# Designing a minibinder against ribonuclease VapC

This site on ribonuclease VapC from Acidobacteriota mixes oily side chains with charges and loop backbone. A binder must cover the hydrophobic parts without burying polar groups that find no partner.

Target sequence: MGDVALRAAIDTNRITDLLRGDAELSDWLGRCEQLFVPLFVLAEIKAGFLGGSRPHQNEALLRRFLDKPNVTLLLPDHDTAEGYAHLWVQLRHGGQPIPAHDIWIAALALQHDLVLVTRDRHFAAIPQLVLA

Starting 77-residue minibinder: DDEEDERLLRLIERRSRYFPRRDKRIAEQFFLWLKRNGVPPKYIEKALLRFLRLQKKYRVYRGKDGQFRVRFKDEEQ

Folding the sequences together gives this model.
Amino acid sequence: MGDVALRAAIDTNRITDLLRGDAELSDWLGRCEQLFVPLFVLAEIKAGFLGGSRPHQNEALLRRFLDKPNVTLLLPDHDTAEGYAHLWVQLRHGGQPIPAHDIWIAALALQHDLVLVTRDRHFAAIPQLVLA
Amino acid sequence: DDEEDERLLRLIERRSRYFPRRDKRIAEQFFLWLKRNGVPPKYIEKALLRFLRLQKKYRVYRGKDGQFRVRFKDEEQ
């Protein structure tokens, strides 16, 4: 139990990879004790479905993923906003602006001591993150 | 600065006292990574404490892209 109990947040691109059938990713995520989907990631996925060609099939796949027992929707709170503000200042000081929704995702991951499952290069601007 | 760096290195040593030598070295590399990437000193301690908690539970390593990453401890590579 101990060494395999990983708690992680996942970004939009990796959920998309999963829904497209990435079996290696699916196996890896299945080993996580808890997988958190930030609200902002869910919103981005749903916006993508509205612009795409297979909305009913995509919604069904997403629902099945979200219904998994180790998957939890992660909502921001007041402490998330404080973390966001600190990251925002850090990013401006370093001259490395990134989209606001990525800052929110990072703030949530850091707040809850989560590893972030991502292939998005924007998160390199936040050196505190540990990735998967 | 130098006094804060020594304090943070002592923090790493205290919290990693029973870690394998490799994991102690990885934690020190993460500290240097935070400094080189301009993380303000007042946020470095929080990030280090989080990193050390992750090392207790998971294998944390530095990827070839320079980013710090995690894998399950029973994964052989």

All structures and effects on binding here come from a prediction model, not from laboratory tests. Swaps are always in the binder, and the partners they contact belong to the target. Each variant is compared with the working design, the best so far.

## p.Leu54Asp/p.Phe72Tyr/p.Asp74Glu

Leu54 in helix 3 rests on target Val130, Phe72 in strand 2 lies against Leu6, Trp28, Arg31 and Cys32, and loop residue Asp74 pairs with Arg31. Predicted affinity falls sharply. Tyr72 adds backbone hydrogen bonds, but Asp54 only grazes Val115 and Glu74 loses the salt bridge. A carboxylate beside valines is a plausible cost.

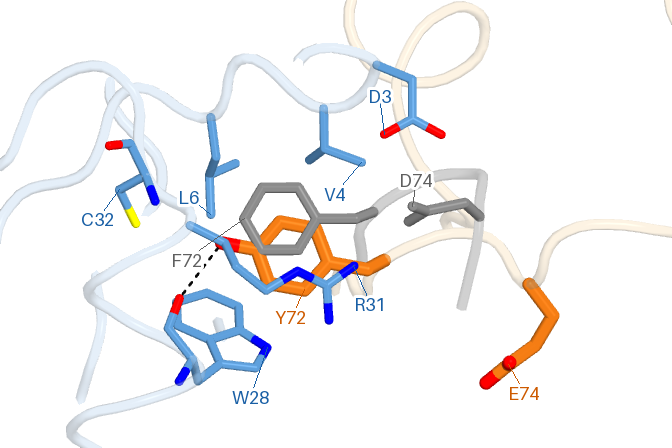
Binder swaps p.Phe72Tyr/p.Asp74Glu near target Trp28 and Arg31, with old side chains gray, new ones orange and target residues blue. Throughout, dashed lines are the polar contacts of just the one model drawn; the discussion ignores those that don't recur across predictions.

## p.Tyr43His/p.Phe51Leu/p.Glu75Gln

In helix 3, Tyr43 touches target His86 and Phe51 touches Val130, while loop residue Glu75 brushes Trp28 and Arg31. The variant is predicted to bind more tightly and becomes the working design. His43 keeps its partner, Leu51 makes little contact, and Gln75 hydrogen-bonds to Trp28. That bond may help, though no swap is isolated.

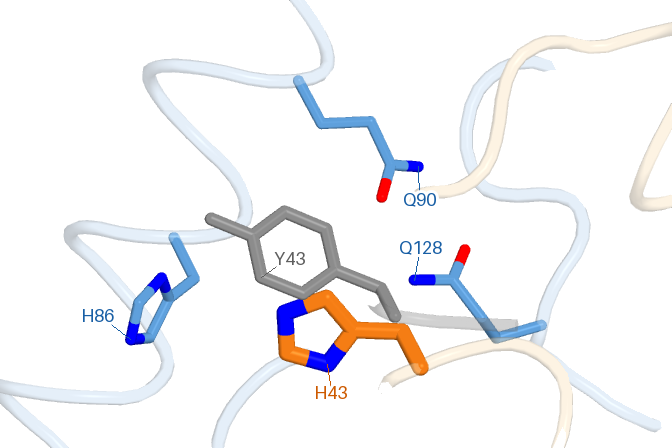
Swap p.Tyr43His near target His86 and Gln90.

## p.Asn37Asp/p.Leu51Tyr/p.Phe68Asn

Asn37 in helix 2 meets target Pro127, Leu51 skims Val130, and Phe68 in strand 2 pairs its backbone with Leu131. The combination is predicted to diminish binding greatly. The model cannot place the binder reliably, so contacts offer no explanation.

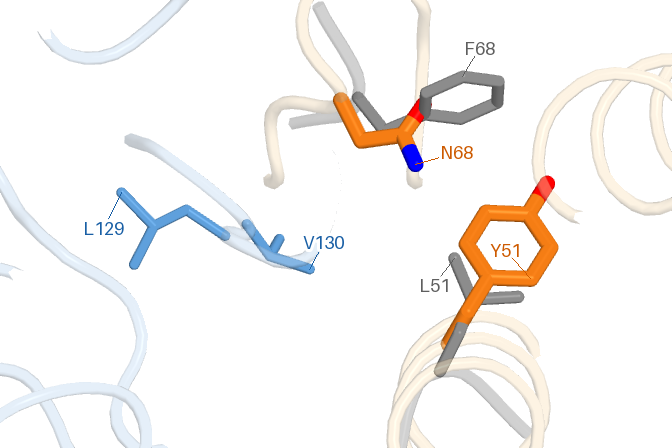
Swaps p.Phe68Asn/p.Leu51Tyr near target Leu129 and Val130.

## p.Leu34Lys

Leu34 in helix 2 sits against target Pro127 and Gln128. This single swap is predicted to make binding far weaker. Lys34 hydrogen-bonds to the backbone of both, while binder Phe30 loses Gln128. The bonds probably cannot repay the cost of confining a long, charged side chain.

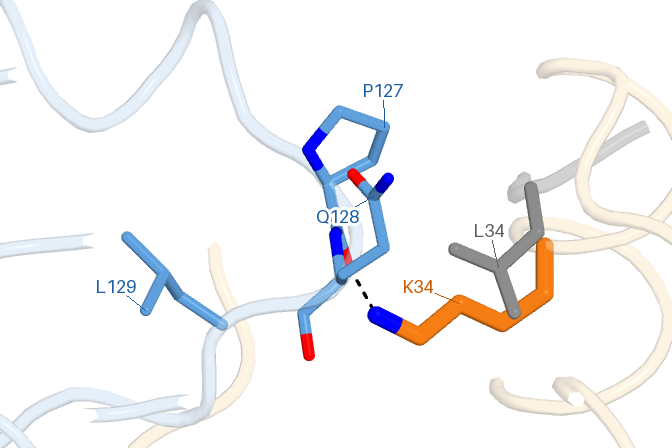
Swap p.Leu34Lys beside target Pro127 and Gln128.

## p.Ala47Lys/p.Leu54Val/p.Lys57Leu

Along helix 3, Ala47 touches target Gln128, Leu54 covers Val115 and Val130, and Lys57 reaches Asp3. Predicted affinity falls steeply, and no trustworthy binding arrangement emerges. Crowding at 47 or a shorter reach at 54 could contribute, but both are guesses.

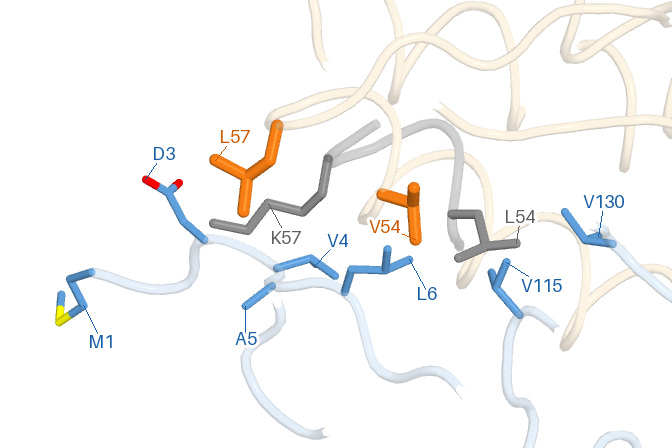
Swaps p.Leu54Val/p.Lys57Leu near target Asp3, Val115 and Val130.

## p.Asn37Gln/p.Gln67His/p.Phe72Tyr

Asn37 contacts target Pro127, and Phe72 contacts Leu6, Trp28 and Arg31. Gln67 in strand 2 lies on Ala124 and Leu131 and hydrogen-bonds to the Phe123 backbone. The variant is predicted to bind more weakly. Gln37 keeps Pro127, His67 moves its bond to Leu129, Tyr72 gains backbone bonds, and binder Phe30 loses Gln128. These changes reveal no clear cause.

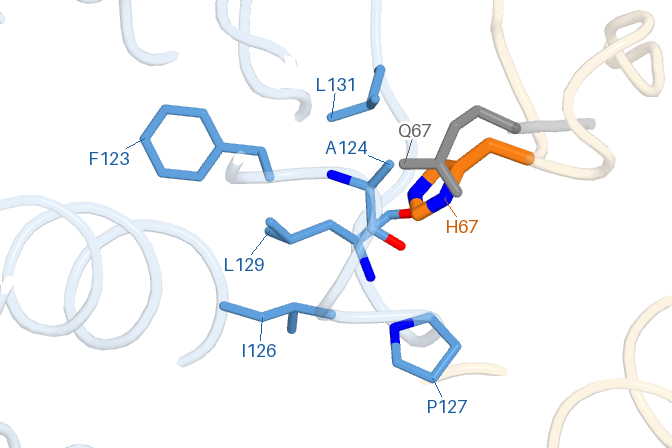
Swap p.Gln67His among target Phe123, Ala124, Leu129 and Leu131.

## p.Leu34His/p.Asn37Ser/p.Phe68Leu

Leu34 and Asn37 both touch target Pro127, Leu34 also meets Gln128, and Phe68 pairs with the Leu131 backbone. These swaps are predicted to diminish binding. Leu68 keeps the pairing, but the binder shifts: His34 retains only Gln128, and Ser37 bonds to His86 instead. Binder Val39 and Ala47 also leave the Pro127–Gln128 loop, suggesting a loosened hold there.

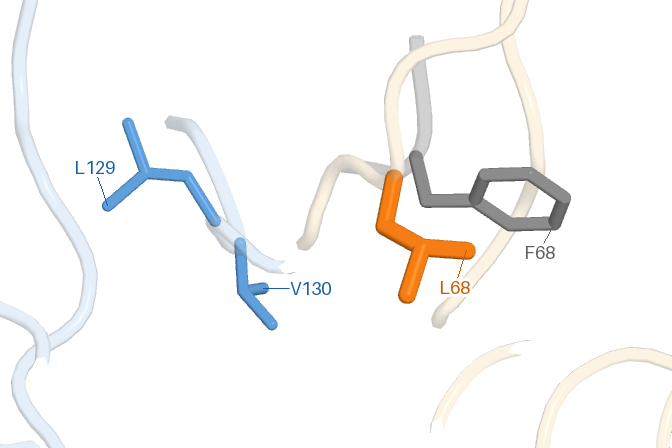
Swap p.Phe68Leu near target Leu129 and Val130.

## p.Trp33Phe/p.Arg69His/p.Asp74Tyr

Trp33 in helix 2 covers target Pro127, Arg69 in strand 2 lies along Leu131, and Asp74 pairs with Arg31. Predicted affinity falls. Phe33 and His69 keep their partners, but Tyr74 finds no lasting contact and binder Phe30 loses Gln128. The missing salt bridge is one likely factor.

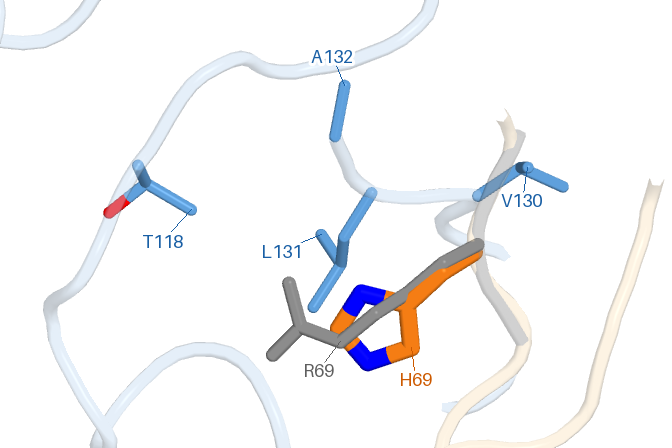
Swap p.Arg69His near target Leu131 and Ala132.

## p.Leu34Asn

Leu34 still rests on target Pro127 and Gln128. The swap is predicted to boost binding and joins the working design. Asn34 hydrogen-bonds to the backbone of both, although binder Arg53 loses its salt bridge to Asp113. Lysine bonds to the same residues, so the advantage probably lies in doing so with a short, neutral amide.

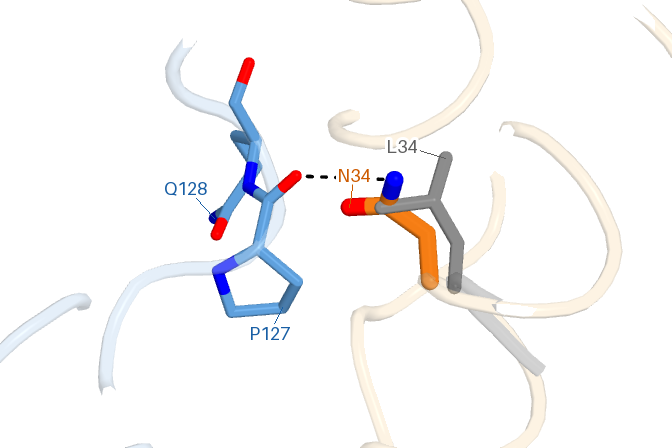
Swap p.Leu34Asn beside target Pro127 and Gln128.

## p.Trp33Tyr

Trp33 lays its ring on target Pro127. Predicted affinity is essentially unchanged, and the working design keeps tryptophan. Tyr33 also covers the proline, suggesting that a smaller aromatic face suffices.

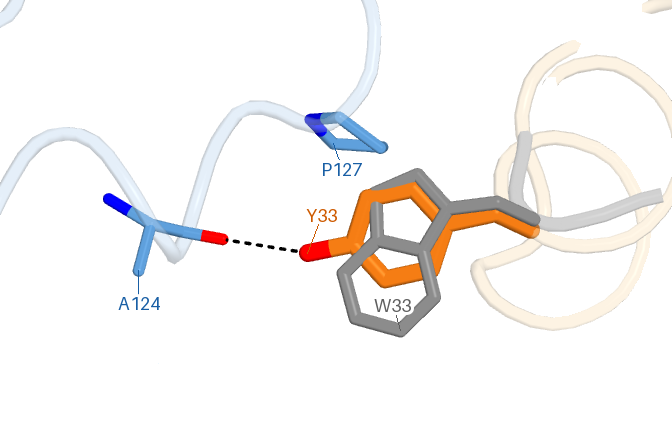
Swap p.Trp33Tyr near target Ala124 and Pro127.

## p.Val39His/p.Arg50Asn/p.Arg69Val

Loop residue Val39 touches target Pro127 and Gln128, Arg50 in helix 3 meets Asp113, and Arg69 lies on Leu131. Together the swaps are predicted to diminish binding. Asn50 stays on Asp113, but His39 contacts Gln90 instead and Val69 hardly reaches Leu131. Reduced packing may be responsible.

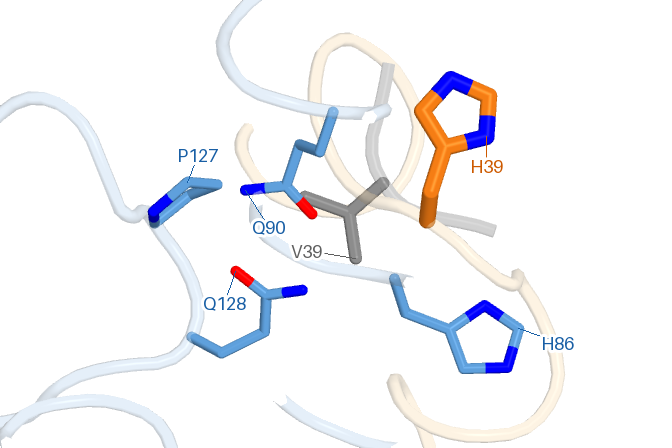
Swap p.Val39His near target Gln90, Pro127 and Gln128.

## p.Lys46Arg/p.Arg50His/p.Val70Leu

Lys46 in helix 3 only brushes target Leu110, Gln111 and Asp113, and Arg50 touches Asp113. Val70 in strand 2 contacts Val115 and pairs with the Leu131 backbone. Predicted affinity rises, and all three swaps enter the working design.

Arg46 forms a salt bridge with Asp113 and bonds to the Gln111 backbone. His50 bonds to the Asp113 backbone and touches Leu114. Leu70 keeps the pairing and now reaches Leu6 and Trp28, while binder Arg69 gains backbone bonds to Thr118 and Ala132. Both polar matching and hydrophobic filling may contribute.

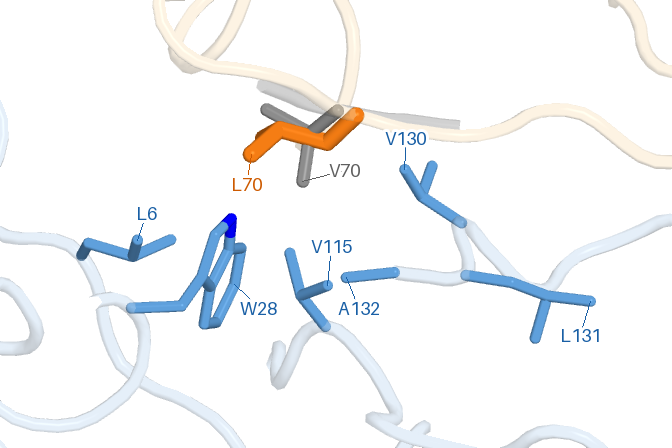
Swap p.Val70Leu among target Leu6, Trp28, Val115 and Leu131.

## p.Trp33Tyr in the updated design

Trp33 still covers target Pro127. The variant is predicted to bind about as tightly, so tryptophan stays. Tyr33 preserves the contact. Binder Arg69 loses its new backbone bonds, which suggests they matter little.

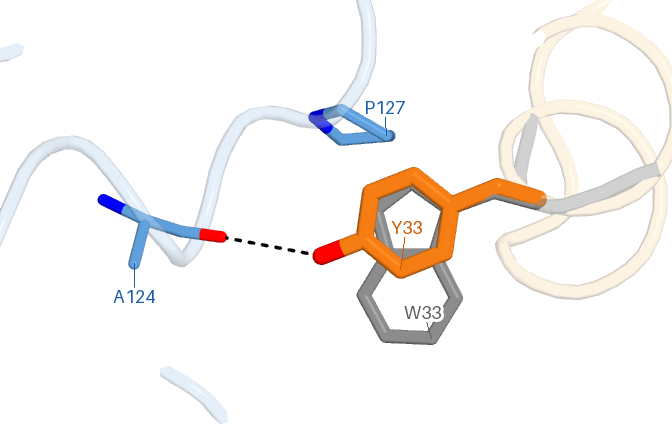
Swap p.Trp33Tyr with target Ala124 and Pro127.

## p.Phe68Ser/p.Arg69Asn/p.Phe72Tyr

In strand 2, Phe68 pairs with target Leu131, Arg69 contacts Thr118, Leu131 and Ala132, and Phe72 lies on Leu6, Trp28 and Arg31. The variant is predicted to bind much more weakly. Ser68 keeps the pairing, but Asn69 scarcely touches Leu131, and Tyr72 trades Leu6 and Arg31 for Leu25. The strand may sit less securely after losing two large side chains.

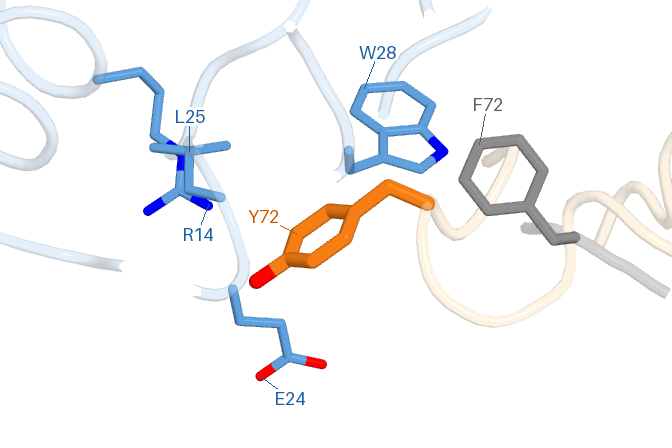
Swap p.Phe72Tyr near target Leu25 and Trp28, with the old binder laid onto the new pose.

## p.His43Tyr

His43 rests against target His86. Restoring tyrosine leaves predicted affinity about level, and histidine stays. Tyr43 adds a hydrogen bond to His86 without evident benefit. Either ring seems adequate, hinting that the earlier gain owed more to Leu51 or Gln75.

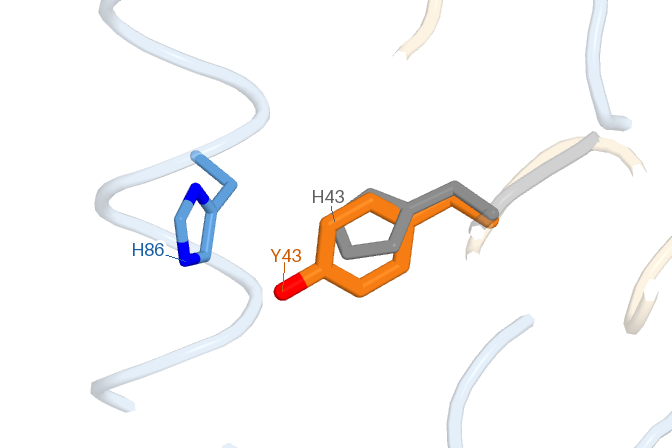
Swap p.His43Tyr beside target His86.

## p.Gln29Lys/p.Trp33Tyr/p.Tyr58Leu

Gln29 in helix 2 has no stable partner, and Trp33 covers target Pro127. Loop residue Tyr58 touches Leu6 and hydrogen-bonds to the Val4 and Leu6 backbone. Predicted affinity falls. Lys29 remains unengaged, Leu58 keeps the packing without the bonds, and binder Leu70 loses Trp28. Since p.Trp33Tyr alone is neutral, losing Tyr58 is the leading suspect.

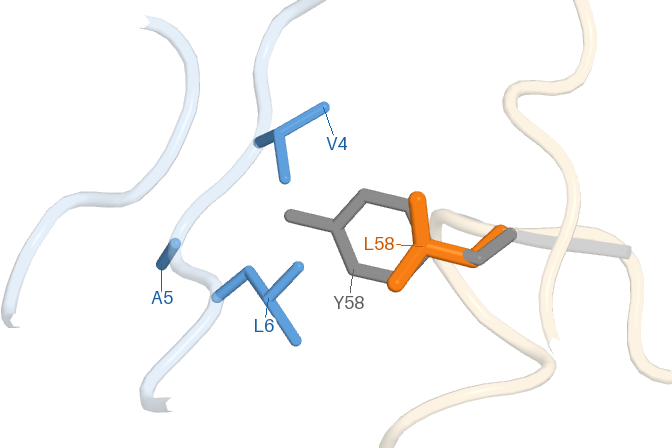
Swap p.Tyr58Leu near target Val4, Ala5 and Leu6.

## The resulting design

The best design carries p.Leu34Asn/p.Tyr43His/p.Lys46Arg/p.Arg50His/p.Phe51Leu/p.Val70Leu/p.Glu75Gln. It is predicted to bind far more tightly than the starting design, with a confidently modelled interface.

Final sequence: DDEEDERLLRLIERRSRYFPRRDKRIAEQFFLWNKRNGVPPKHIERALLHLLRLQKKYRVYRGKDGQFRLRFKDQEQ

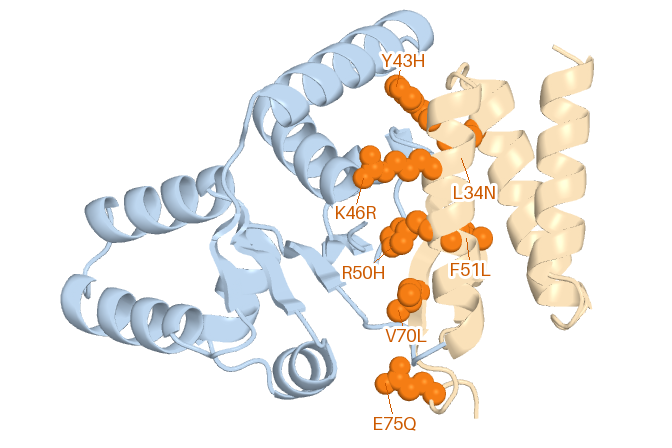
The final complex, with the target pale blue, the binder pale orange and side chains that differ from the start as orange spheres.

## What this target wants from a binder

At the target's Pro127–Gln128 loop, the predictions favor a short, neutral hydrogen-bonding residue at binder position 34, with asparagine ahead of leucine and lysine far behind. Tryptophan or tyrosine serves at 33, and histidine or tyrosine at 43 against target His86. These preferences rest on single swaps.

The remaining evidence comes from combined swaps and is less certain. The favored designs pair the backbone of binder positions 68 and 70 with target Leu131. Leu54, Leu70 and Phe72 cover the hydrophobic surface of target Val115, Val130, Leu6 and Trp28. Polar partners complete the interface: binder Arg46 and His50 at target Asp113, binder Asp74 at target Arg31, and binder Tyr58 at the target's N-terminal backbone.

The predictions disfavor combinations that make binder position 54 smaller or charged, replace Phe68 or Arg69, put tyrosine at 72, or remove Tyr58 or Asp74. Extra hydrogen bonds alone do not reliably raise predicted affinity, so the size and charge of the side chain making them also need to suit the site.